The target is a PilZ domain-containing protein from Alphaproteobacteria, and the chain here may be just one domain of it. The site is a stretch of beta strands, along with neighbouring loops and a small helical patch.

Target sequence: MSIAHVCVDEAGSSRVDEKRKHPRTEVNEPGYVSSGGSVMHCTIVNISPEGAAIEVENPAFVPHRFRLVMARDASVVYECQVIWSKKTRIGVSFVATA

Starting design, a 90-residue minibinder: NSLKQRRKDRFQTKLAKESMEFLERQLEKIKKAKSIKTLEYHFLILAQNLKSLLNLLSPKVRRKFAKRAKRIIEEAEKVVEEKEKELKNQ

A model of the two together, with the target as the first chain:
Amino acid sequence: MSIAHVCVDEAGSSRVDEKRKHPRTEVNEPGYVSSGGSVMHCTIVNISPEGAAIEVENPAFVPHRFRLVMARDASVVYECQVIWSKKTRIGVSFVATA
Amino acid sequence: NSLKQRRKDRFQTKLAKESMEFLERQLEKIKKAKSIKTLEYHFLILAQNLKSLLNLLSPKVRRKFAKRAKRIIEEAEKVVEEKEKELKNQ
Repeated sequence: MSIAHVCVDEAGSSRVDEKRKHPRTEVNEPGYVSSGGSVMHCTIVNISPEGAAIEVENPAFVPHRFRLVMARDASVVYECQVIWSKKTRIGVSFVATA
Repeated sequence: NSLKQRRKDRFQTKLAKESMEFLERQLEKIKKAKSIKTLEYHFLILAQNLKSLLNLLSPKVRRKFAKRAKRIIEEAEKVVEEKEKELKNQ
């Protein structure tokens, strides 16, 4: 029995049915990690309005904060903060660019 | 629209300038390397970053920096070759 399932879903609240996570769209598109003049190729594995997962060859070179640039359209730039890193895969959240 | 294109060109030009400065700093690290492993590590960073930058840049912006980029990579290759010989003869 899942404790999280029980806590969230007691009495079958209608808020549970309408409280959807934004799904990650699998894209597998090329992109670039940019920081301080460095530009490194990456693969954007999946993306949503709130974040992305990327694959990089050399994760040790990826700073905690960086810009993710779409290869398809370099004017599309996301300001990223690293949330998790596992081997060559990095998960990021998009931060506001006020 | 031409306003949107001009903003893209200005962004890429600024990025390319910053990247050239980064690559020149990597070249200095190559010149200062004291082991084969360190030498190859910094050259890899320089080469991969240059390749990534050139693939990102539009043809127009790429042309603005072509001579500078060529000079950087040719110097890096020359220095690596010379230092590999020196370090292996120790």

All structures and outcomes here come from computation, not experiment.

The binder uses two helices. On helix 1, Phe22 lies against target Gly37 and Ser38. On helix 2, Tyr41 and Ile45 meet target Phe61, Asn49 hydrogen-bonds to target Ser38 and the Val39 backbone, and Ser52 and Leu56 rest on target Tyr32. Mutations are always in the binder, and each round starts from the running best.

Round 1 is Phe11Ile + Ile36Leu + Ile45Arg. Phe11 touches target Val77, Ile45 touches target Phe61, and Ile36 on helix 2 has no lasting contact. Judged against the starting design, the set confers improved predicted binding, so it is kept. Ile11 now meets target Ser75, Arg45 stays on Phe61, Leu36 remains unengaged, and binder Asn49 settles against target Ser38 and Val39. Arginine can lie favorably on an aromatic ring, but no single mutation can be credited.

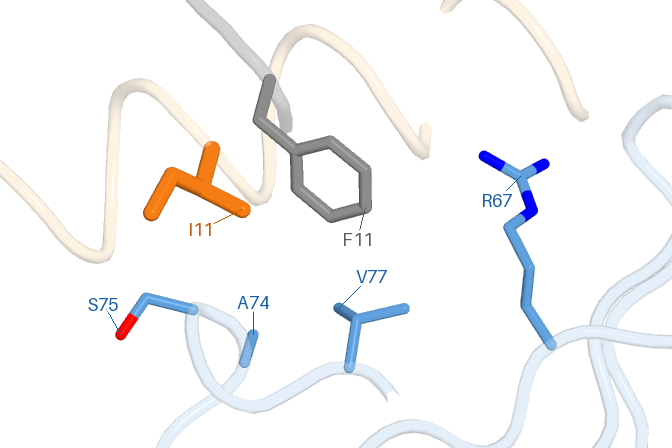
Phe11Ile near target Arg67, Ala74, Ser75 and Val77, with the old side chain gray, the new one orange and target residues blue. Dashes in these pictures mark polar contacts in a single prediction; the description keeps to bonds found in a majority of the models.

Round 2 is Lys8Glu + Ile11Asn + Ser52Leu. On helix 1, Lys8 grazes target Asp73 and Ile11 rests on Ser75. Binder Ser52 sits among target Tyr32, Val39 and Met40 and hydrogen-bonds to the His41 backbone. With the running best as the baseline, the set sharply lowers predicted affinity. No reliable pose emerges. Leucine lacks serine's hydroxyl and may crowd that spot, though the other mutations could contribute.

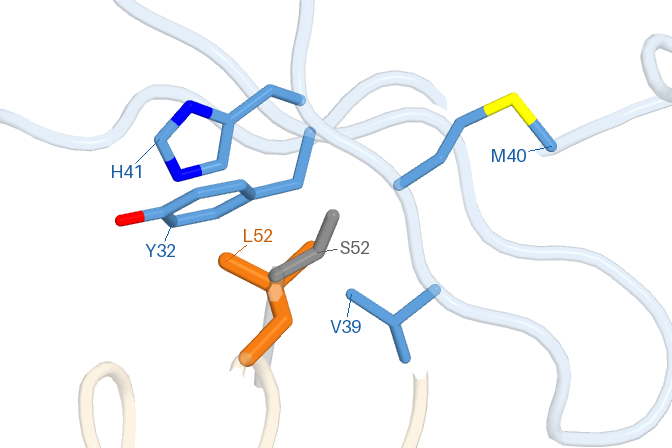
Ser52Leu with target Tyr32, Val39, Met40 and His41.

Round 3 is Leu15Phe, at a helix 1 position that leans on target Val39. Given this mutation, the binder is predicted to bind worse. Phe15 still reaches Val39, but binder Asn49 loses its hydrogen bond to target Ser38. The larger ring may disturb the fit next door.

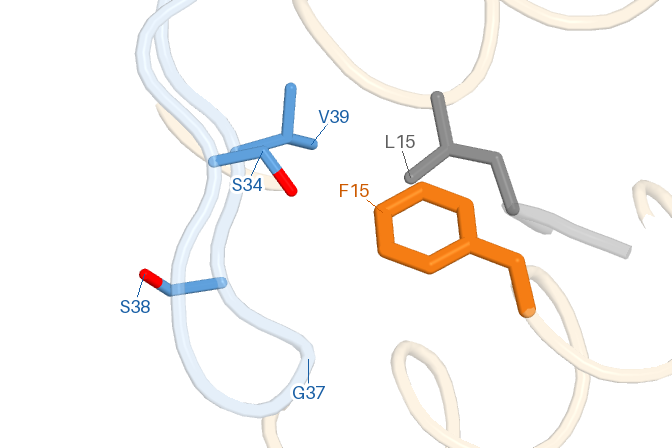
Leu15Phe beside target Ser34, Gly37, Ser38 and Val39.

Round 4 is Gln48Met + Asn55Gln, both on helix 2. Gln48 only brushes target Val39, Asn58 and Phe61, and Asn55 skims target Tyr32. According to the prediction, this variant binds better than the running best, and it takes over. Met48 nestles against target Met40, Glu57, Asn58 and Phe61, while Gln55 makes only light contact with Tyr32 and His41. A flexible nonpolar chain filling the space by Met40 and Phe61 is a plausible reason, although neither mutation is tested alone.

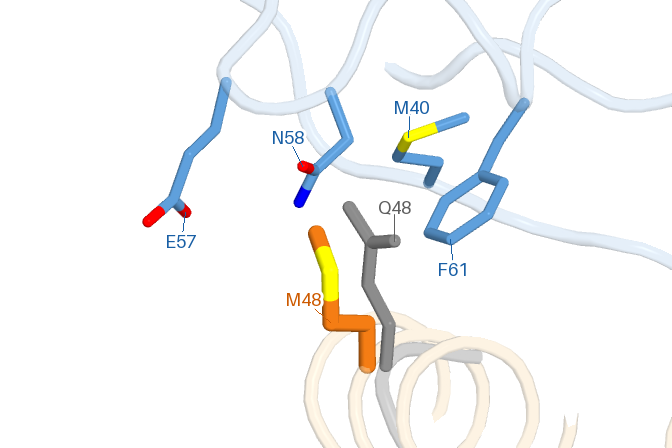
Gln48Met among target Met40, Glu57, Asn58 and Phe61.

Round 5 is Phe22Gln + Met48Gln + Ser52Val. Phe22 covers target Gly37 and Ser38, Met48 fills the space just described, and Ser52 bonds to the target's His41 backbone. With these in place, the target is predicted to be engaged far worse than by the running best. The binder cannot be placed with confidence. Giving up two nonpolar side chains and a hydroxyl at once probably removes too much support.

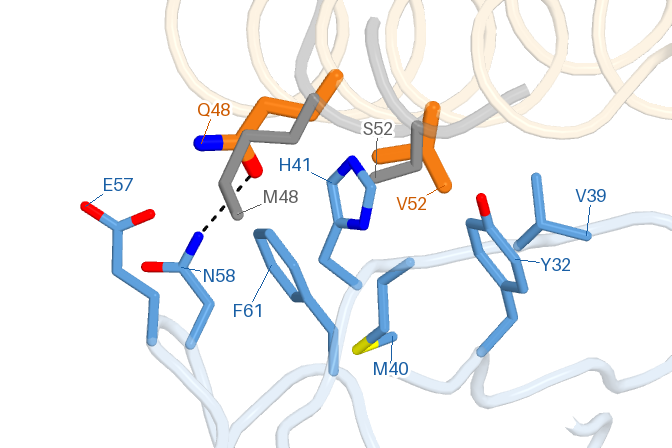
Ser52Val and Met48Gln with target Tyr32, Val39, Met40, His41, Glu57, Asn58 and Phe61.

Round 6 is Leu15Ile + Ser19Ala + Met48Tyr. Leu15 touches target Val39, Ser19 on helix 1 hydrogen-bonds to the target's Gly37 backbone, and Met48 contacts target Met40, Glu57, Asn58 and Phe61. With these changes, affinity is expected to increase, and all three carry forward. Tyr48 holds on to Met40, Asn58 and Phe61 and adds a hydrogen bond to the target's His41 backbone. Ile15 and Ala19 make only glancing contacts, but Ile11 gains target Ala74, and the Leu56 backbone bonds to target Tyr32. Tyrosine's ring and hydroxyl may together outweigh the loosening at 15 and 19.

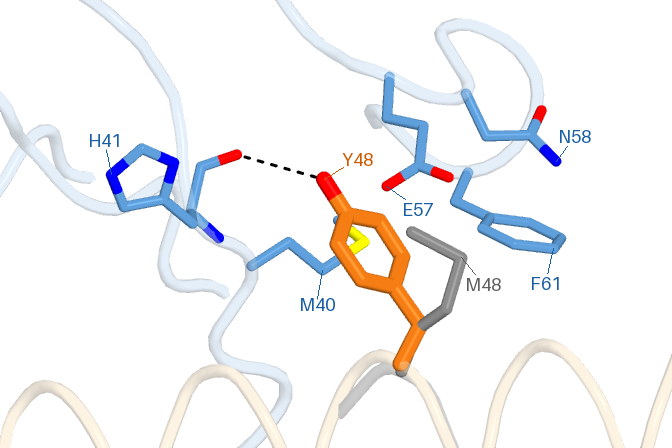
Met48Tyr with target Met40, His41, Glu57, Asn58 and Phe61.

Round 7 is Tyr41Glu, replacing a ring that rests on target Phe61. Judged against the running best, it confers diminished predicted binding. Glu41 finds no stable partner, binder Tyr48 loses Phe61, and Asn49 loses its bond to target Ser38. New salt bridges from binder Lys4 and Glu18 to target Asp73 and Arg67 do not compensate. A carboxylate is presumably a poor match for this aromatic patch.

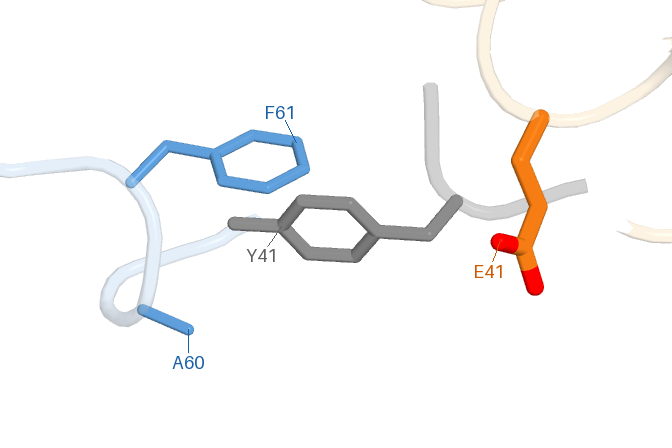
Tyr41Glu near target Ala60 and Phe61.

Round 8 is Ile11Tyr + Leu44Phe + Leu56Phe. Ile11 contacts target Ala74 and Ser75, while on helix 2 Leu44 contacts target Phe61 and Leu56 contacts target Tyr32. Relative to the running best, the set greatly lowers computed affinity. Tyr11 hardly reaches Ala74, Phe44 stays on Phe61, and Phe56 meets target Tyr32 and Val39. These modest contact changes do not explain so large a drop.

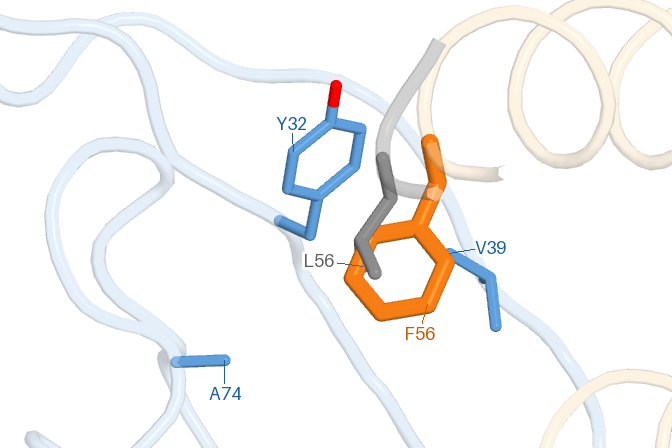
Leu56Phe with target Tyr32, Val39 and Ala74.

Round 9 is Ile11Val + Gln55Tyr + Leu56Pro. Ile11 sits on target Ala74 and Ser75, Gln55 skims target Tyr32 and His41, and Leu56 holds Tyr32 by packing and a backbone hydrogen bond. Given these mutations, the binder is expected to bind far worse. There is no dependable pose to inspect. Proline may distort helix 2, but its effect is not isolated.

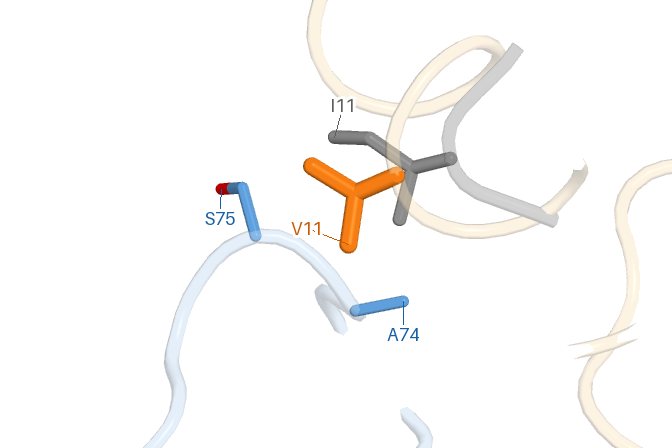
Ile11Val beside target Ala74 and Ser75.

Round 10 is Phe22Gly + Leu44Asn + Tyr48Gln. Phe22 covers target Gly37 and Ser38, Leu44 touches target Phe61, and Tyr48 spans target Met40, His41, Asn58 and Phe61. The prediction has this variant binding far worse than the running best. Gly22 scarcely meets Gly37, and Asn44 and Gln48 make no lasting contact. Binder Asn49 and Ser52 also lose their bonds to the target backbone, suggesting that those bonds depend on the packing around them.

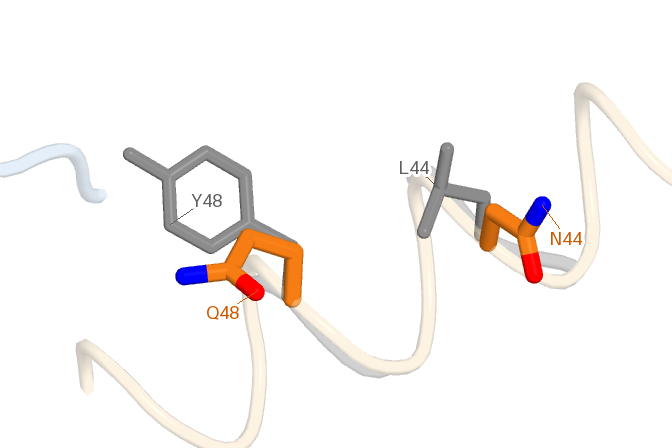
Tyr48Gln and Leu44Asn, with the old binder laid onto the new pose and no target residue close enough to draw.

Round 11 is Tyr48Trp + Gln55Trp + Leu56Met. Tyr48 bonds to the target's His41 backbone amid its packing contacts, Gln55 brushes target Tyr32 and His41, and Leu56 holds Tyr32. With these in place, the modelled target is engaged less well than by the running best. Trp55 rests on His41 and Met56 preserves leucine's contacts. Trp48 touches target Met40 and Glu57 but gives up Asn58, Phe61 and the hydrogen bond, which may be the cost.

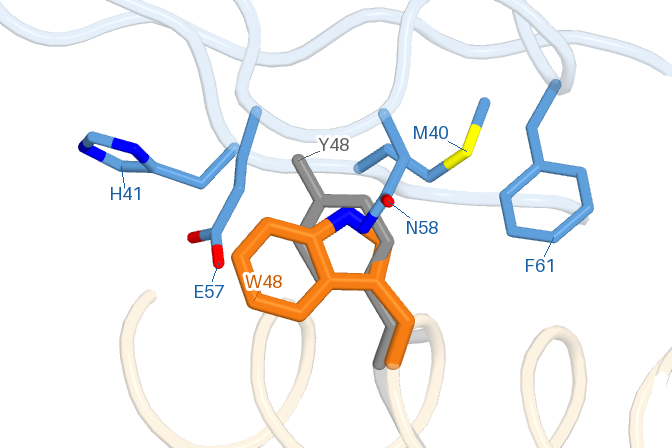
Tyr48Trp among target Met40, His41, Glu57, Asn58 and Phe61.

Round 12 is Leu44Thr, at one of the positions against target Phe61. With this mutation, predicted affinity increases, making it the new running best. Thr44 still touches Phe61, and the contacts offer no clear explanation. A compact side chain may simply fit more easily among the large binder residues around that ring.

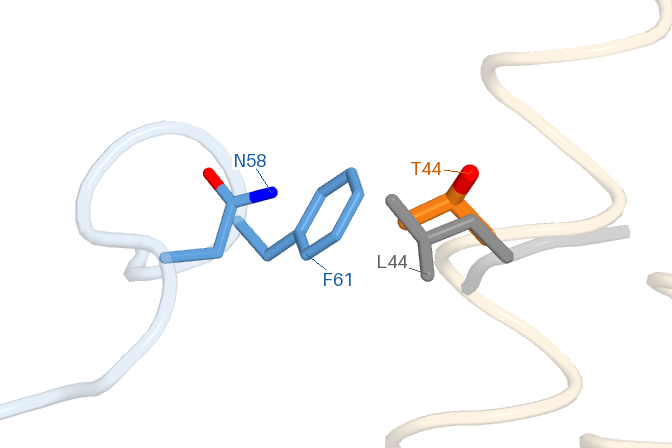
Leu44Thr near target Asn58 and Phe61.

Round 13 is Phe22His + Arg45Val + Leu56Ile. Phe22 lies on target Gly37 and Ser38, Arg45 on target Phe61, and Leu56 on target Tyr32. Judged against the running best, the set confers greatly diminished predicted binding. No trustworthy pose results. A more polar ring at 22 or two more beta-branched residues in helix 2 could be responsible.

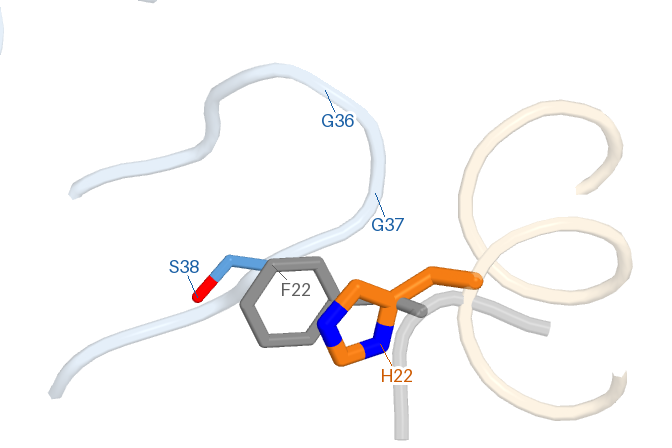
Phe22His beside target Gly36, Gly37 and Ser38.

Round 14 is Leu56Phe alone, where leucine rests on target Tyr32 and bonds to it through the backbone. The mutation keeps predicted affinity at about baseline, so the running best stands. Phe56 retains both interactions and adds target Ala74, but Ile11 loses target Ala74 and Ser75, and Ser52 loses target Val39. It looks like an even trade, and suggests that the drop in round 8 involves the other mutations or their combination with this one.

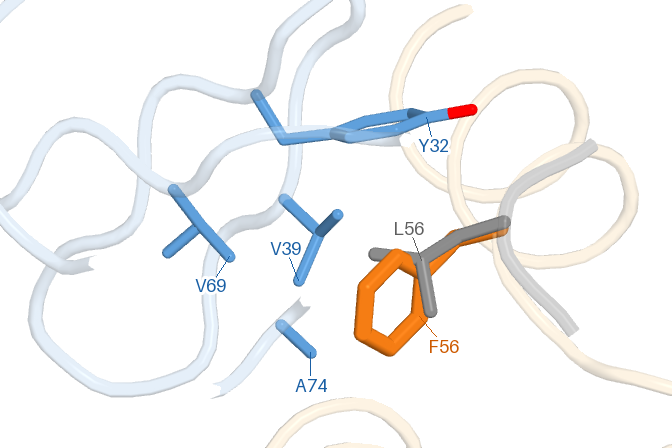
Leu56Phe with target Tyr32, Val39, Val69 and Ala74.

Round 15 is Phe22Asn, a lone change to the ring over target Gly37 and Ser38. Given this mutation, the binder is predicted to bind far worse. Asn22 keeps only Gly37. Farther off, Ile11 loses target Ala74, Thr44 loses target Phe61, and Tyr48 loses a bond it has been making to the target's Glu57 backbone. New contacts from binder Lys8, Gln12 and Glu18 do not make up for it. Glycine leaves the target backbone exposed, and a broad ring lying there probably steadies the whole interface.

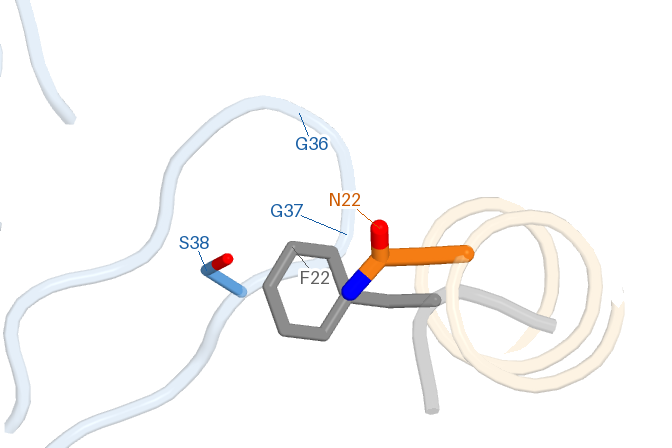
Phe22Asn beside target Gly36, Gly37 and Ser38.

Round 16 is Ser52Phe. Ser52 is tucked against target Tyr32, Val39, Met40 and His41 and bonds to the His41 backbone. According to the prediction, the variant binds far worse than the running best. Phe52 touches the same residues, but the hydrogen bond goes and the pose shifts. Despite some new helix 1 contacts, binder Ile11, Thr44 and Tyr48 lose target Ala74, Phe61 and Met40, respectively. The ring seems too large for this close approach.

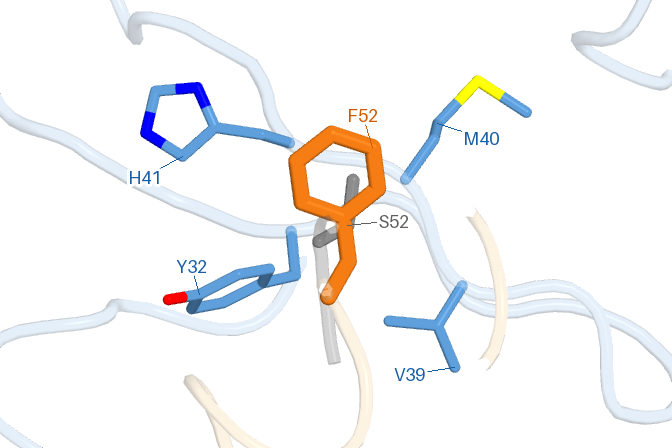
Ser52Phe with target Tyr32, Val39, Met40 and His41.

The best design overall comes from round 12 and carries Phe11Ile + Leu15Ile + Ser19Ala + Ile36Leu + Leu44Thr + Ile45Arg + Gln48Tyr + Asn55Gln. It is predicted to bind far better than the start, with a confidently modelled interface.

Final sequence: NSLKQRRKDRIQTKIAKEAMEFLERQLEKIKKAKSLKTLEYHFTRLAYNLKSLLQLLSPKVRRKFAKRAKRIIEEAEKVVEEKEKELKNQ

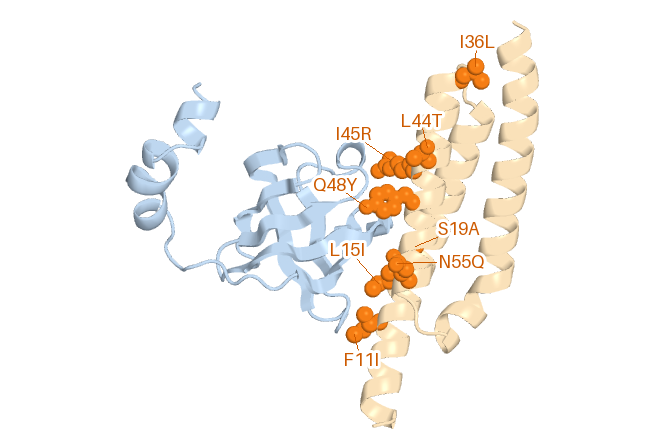
The whole final complex, with the target pale blue, the binder pale orange and side chains that differ from the start as orange spheres.

For this target, the predictions favor hydrogen bonds along the strand from Ser38 to His41, surrounded by close packing. Binder Asn49 and a small Ser52 supply such bonds. Tyr48 does both jobs, bonding to the target's His41 and Glu57 backbones while filling the space by Met40 and Phe61. Around Phe61, the favored binder residues are an aromatic Tyr41, a compact Thr44 and a long Arg45, though the arginine is never tested alone.

On helix 1, the predictions favor Phe22 over target Gly37 and Ser38, with binder Arg25 bonding to the target's Gly36 backbone and Ile11 resting on target Ala74 and Ser75. At binder position 56, leucine and phenylalanine serve about equally against target Tyr32. The predictions argue against bulk at 52, a small or polar residue at 22, glutamate at 41 and phenylalanine at 15, and against trading central contacts for peripheral salt bridges.